Student: The target is a CDI immunity protein domain-containing protein from Cardiobacterium hominis: MYTQDNDFFYIPKDRHEKSSFMNYFYNDVNKYTPNPQKTIKRLFSIVYHDGYFLEAVYSILVEYETFSGDGICWSYPDLNSPFPEDHFDGIVFSIGFDDPDYTVYVSEQTCFEYTKLACERFMKIHPEKKYQTFLMNIINNWRPLNEVS

The starting antibody Fv, numbered sequentially along each chain, is: VH: EVQLQESGPSLVKPSQTLSLTCSVTGDDIDDDYWSWIRKFPGNKLEYMGYIFDDVYRGYHPSLKSRISITRDTSKNQHYLQLSSVTTEDTATYYCANYHHEYWGEGTLVTVSA VL: DIVLTQSPATLSVTPGDSVSLSCRASQSASKYLHWYQQKSHESPRLLIKYMKHTESGIPSRFSGSGSGTDFTLSINSVETEDFGMYFCQQTKGTIRTFGGGTKLEIK

Tutor: Every structure and binding outcome here is a prediction from a modeled interface, not a measurement.

Student: Is the candidate with VL K31E and VL K49F predicted to bind less well than the starting design?

Tutor: Yes, far less well. VL Lys31 forms a salt bridge with target Glu55, while VL Lys49 only grazes the target. The mutant has no reliable pose. Glutamate facing glutamate could repel, but either mutation may be responsible.

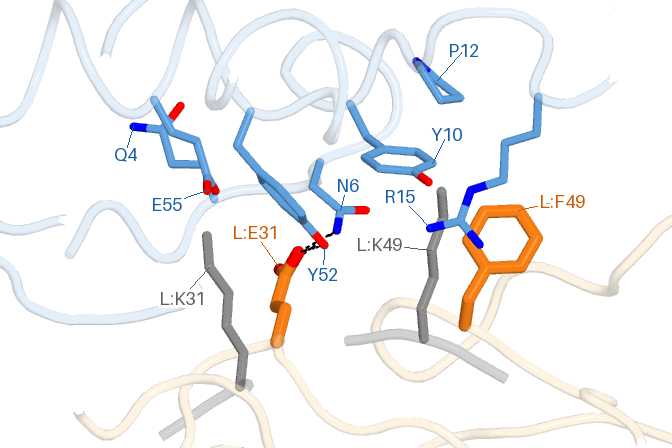
VL K31E and K49F near target Tyr10, Tyr52 and Glu55, with old side chains gray, new ones orange and target residues blue. Throughout, dashed lines are the polar contacts of just the one model drawn; the text follows the consensus of the predictions, so the two can differ.

Student: Which way does predicted affinity move with VH D31N?

Tutor: It stays about level. VH Asp31 only brushes target Ser19 and Ser20, and asparagine makes no lasting contact, so this charge seems dispensable. We keep the starting design.

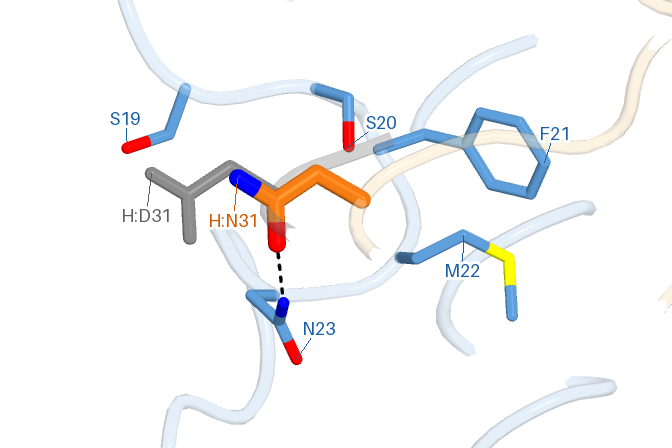
VH D31N near target Ser19 and Ser20.

Student: True or false: VL T94K is expected to outperform the starting design.

Tutor: True. In CDR-L3, Thr94 hardly reaches the target's Phe97 and Asp98. The longer lysine lies against the ring and forms a salt bridge with the acid, apparently outweighing some lost VH contacts. This becomes the working design.

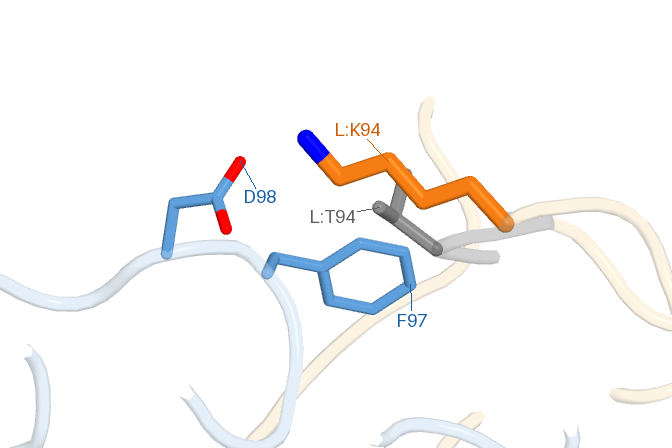
VL T94K beside target Phe97 and Asp98.

Student: Rate VH F52I with VH G58F: helps, hurts or neutral?

Tutor: The pair helps in the model, and both carry forward. In CDR-H2, Phe52 rests on target Ile95, whereas isoleucine rests on target Arg42. VH Phe58 finds no stable partner. VH Asp53 gains a salt bridge with target Lys38, and VH Tyr98 and His99 settle against target Ile46. Better packing along this helix may explain the gain, but neither mutation can claim it alone.

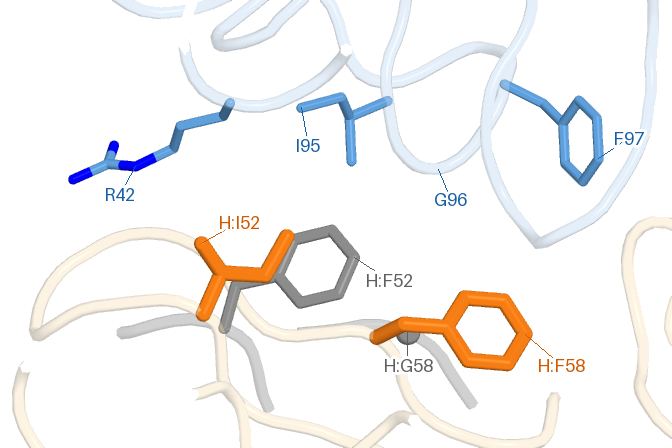
VH F52I and G58F near target Arg42, Ile95 and Phe97.

Student: Would VL Y32H be expected to bind less well than the working design?

Tutor: No, about as well. In CDR-L1, Tyr32 lies against target Phe67, Gly69 and Asp70. Histidine keeps the Phe67 contact and hydrogen-bonds to Asp70, but the salt bridge to target Lys38 disappears. Gains and losses may cancel, and tyrosine stays.

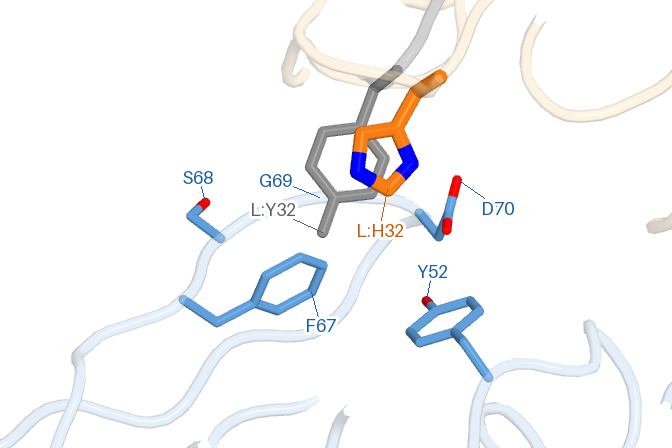
VL Y32H beside target Phe67, Gly69 and Asp70.

Student: Where does computed affinity go with VH Y33F and VL H53R?

Tutor: Sharply downward. VH residue 33 keeps target Ile46 but trades Arg42 for Met22. VL Arg53 preserves histidine's contact with target Tyr10 and adds a salt bridge to target Asp7. However, CDR-H3 loses packing against target Ile46 and His49. That may be the cost, though we cannot assign it to one mutation.

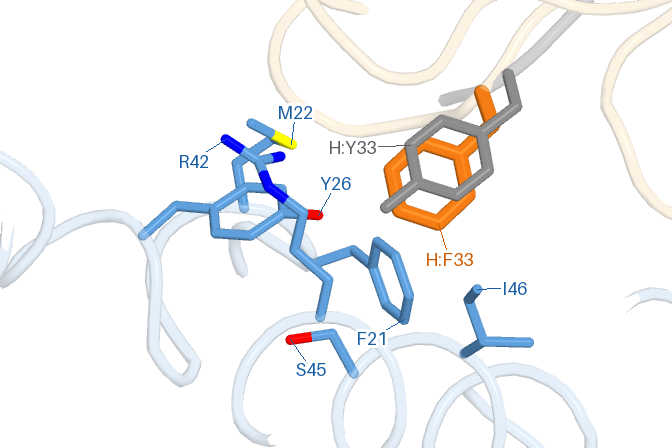
VH Y33F near target Met22, Arg42 and Ile46.

Student: True or false: VH F58L with VH H99F should beat the working design in the model.

Tutor: False, it underperforms. Neither VH residue 58 holds a contact. In CDR-H3, His99 hydrogen-bonds to target Asp50. Phenylalanine still touches target Ile46 and His49 and reaches Phe21, but cannot make that bond. This is a plausible cause, although the mutations come together.

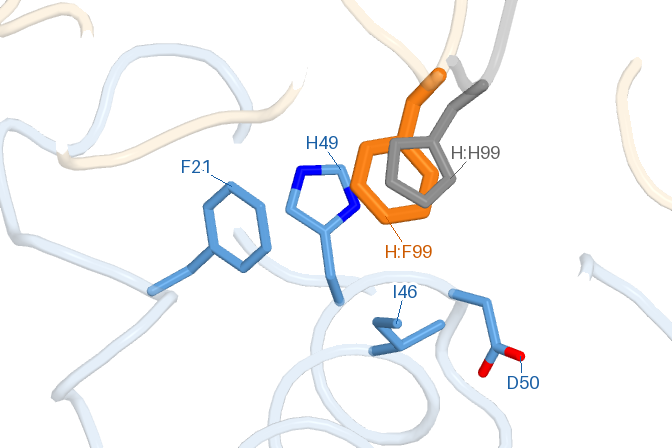
VH H99F among target Phe21, Ile46, His49 and Asp50.

Student: How do the predictions rate VH Y56K with VL Y32F?

Tutor: Neutral, so neither is kept. VL Phe32 retains tyrosine's packing, suggesting the hydroxyl is optional. VH Tyr56 hydrogen-bonds to the backbone of target Ile95 and Gly96 and touches Asp99 and Tyr102, all of which lysine gives up. The contacts don't explain why that costs so little.

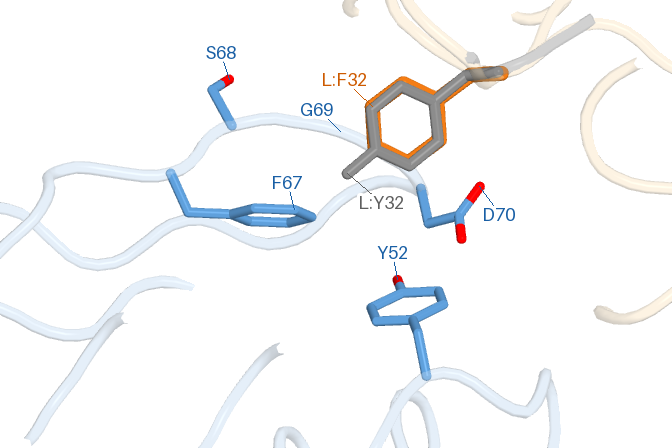
VL Y32F beside target Phe67, Gly69 and Asp70.

Student: Does VL R96I weaken predicted binding?

Tutor: Yes, greatly. VL Arg96 forms a salt bridge with target Asp70 in the starting design, though it only skims it in the working design. Isoleucine makes no steady contact, and VH packing on target Arg42 and Ile46 is lost. The arginine may offer favorable charge or support the neighboring loops.

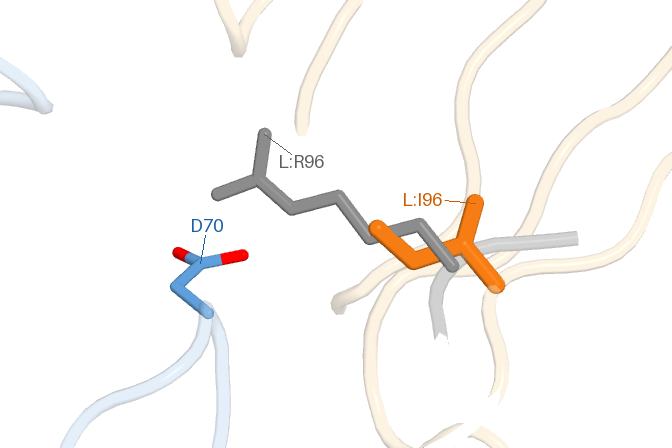
VL R96I near target Asp70.

Student: Which direction does modeled affinity take with VH E101D and VL T91F?

Tutor: Steeply downward. VH Glu101 touches target Arg15 and hydrogen-bonds to His49, contacts the shorter aspartate loses. VL Thr91 hydrogen-bonds to target Asp70, including backbone to backbone, while bulky phenylalanine merely leans on it. The pose shifts too, and either mutation could be the cause.

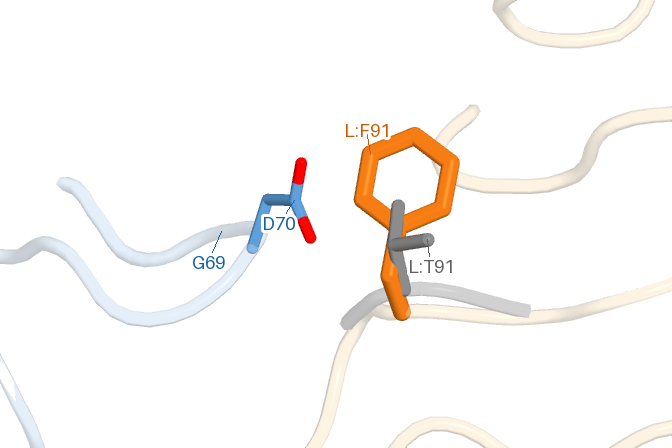
VL T91F beside target Gly69 and Asp70.

Student: True or false: VL Y50S is predicted to outdo the working design.

Tutor: False, it falls behind. In CDR-L2, Tyr50 hydrogen-bonds to target Asp50 and Asp70 and sits against Tyr10 and Tyr52. Serine engages only Tyr52. It has a hydroxyl but probably lacks the reach to link the acids.

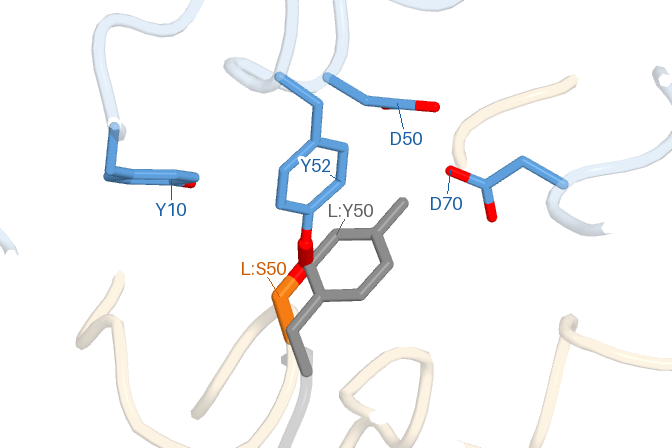
VL Y50S among target Tyr10, Asp50, Tyr52 and Asp70.

Student: And VL Y50R: helps, hurts or neutral?

Tutor: It hurts badly in the model. Arginine touches target Tyr52 and forms a salt bridge with Glu55, but abandons Asp50 and Asp70. As with serine, losing the ring and its well-placed hydroxyl seems costly, and positive charge does not compensate.

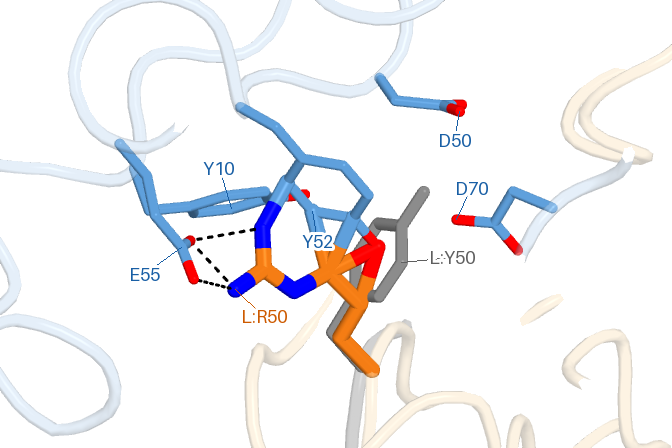
VL Y50R near target Asp50, Tyr52, Glu55 and Asp70.

Student: Is VL S30D with VL Y32H expected to bind less well than the working design?

Tutor: No, better, and both carry forward. VL His32 again touches target Phe67 and hydrogen-bonds to Asp70. Since Y32H alone ties, S30D seems to make the difference, perhaps only alongside histidine. Neither serine nor aspartate there holds a target contact, so the contacts leave the gain unexplained.

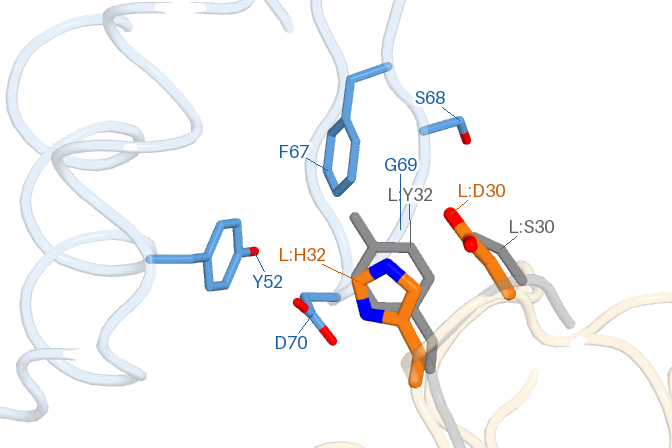
VL S30D and Y32H, with target Phe67, Gly69 and Asp70.

Student: Which way does predicted affinity move with VH E101I?

Tutor: Downward. Isoleucine keeps the contact with target Arg15 but loses glutamate's hydrogen bond to target His49, although VH His99 picks one up. Glutamate's length and polar tip seem worth having, despite the like charge of nearby target Asp50.

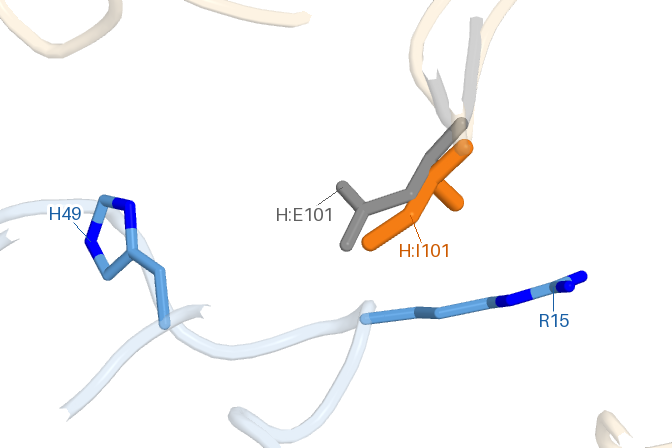
VH E101I beside target Arg15 and His49.

Student: Which design is best overall?

Tutor: The one with VH F52I and G58F and VL S30D, Y32H and T94K, predicted to bind far better than the start: VH: EVQLQESGPSLVKPSQTLSLTCSVTGDDIDDDYWSWIRKFPGNKLEYMGYIIDDVYRFYHPSLKSRISITRDTSKNQHYLQLSSVTTEDTATYYCANYHHEYWGEGTLVTVSA VL: DIVLTQSPATLSVTPGDSVSLSCRASQSADKHLHWYQQKSHESPRLLIKYMKHTESGIPSRFSGSGSGTDFTLSINSVETEDFGMYFCQQTKGKIRTFGGGTKLEIK

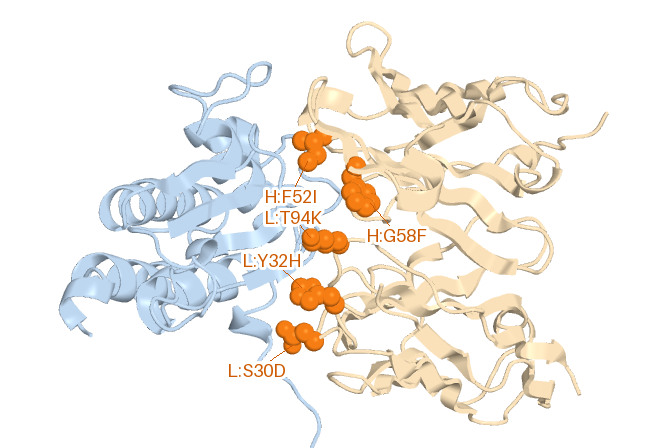
The final complex, with the target pale blue, the binder pale orange and mutated side chains as orange spheres.

Student: So what does this target want from a binder?

Tutor: The predictions favor hydrogen-bond partners around its Asp50 and Asp70: tyrosine at VL 50 and, less certainly, threonine at VL 91 and histidine at VH 99. VL 32 accepts different aromatic rings. They favor lysine at VL 94 for target Phe97 and Asp98, arginine at VL 96, and glutamate at VH 101 for target Arg15 and His49. Evidence from paired mutations also supports VL Lys31 facing target Glu55, VH Tyr33 and Ile52 along the target's Arg42 and Ile46 helix, and VL Asp30 alongside His32.

They argue against shortening these polar side chains, replacing them with hydrophobic ones, or trading established hydrogen bonds for a new salt bridge.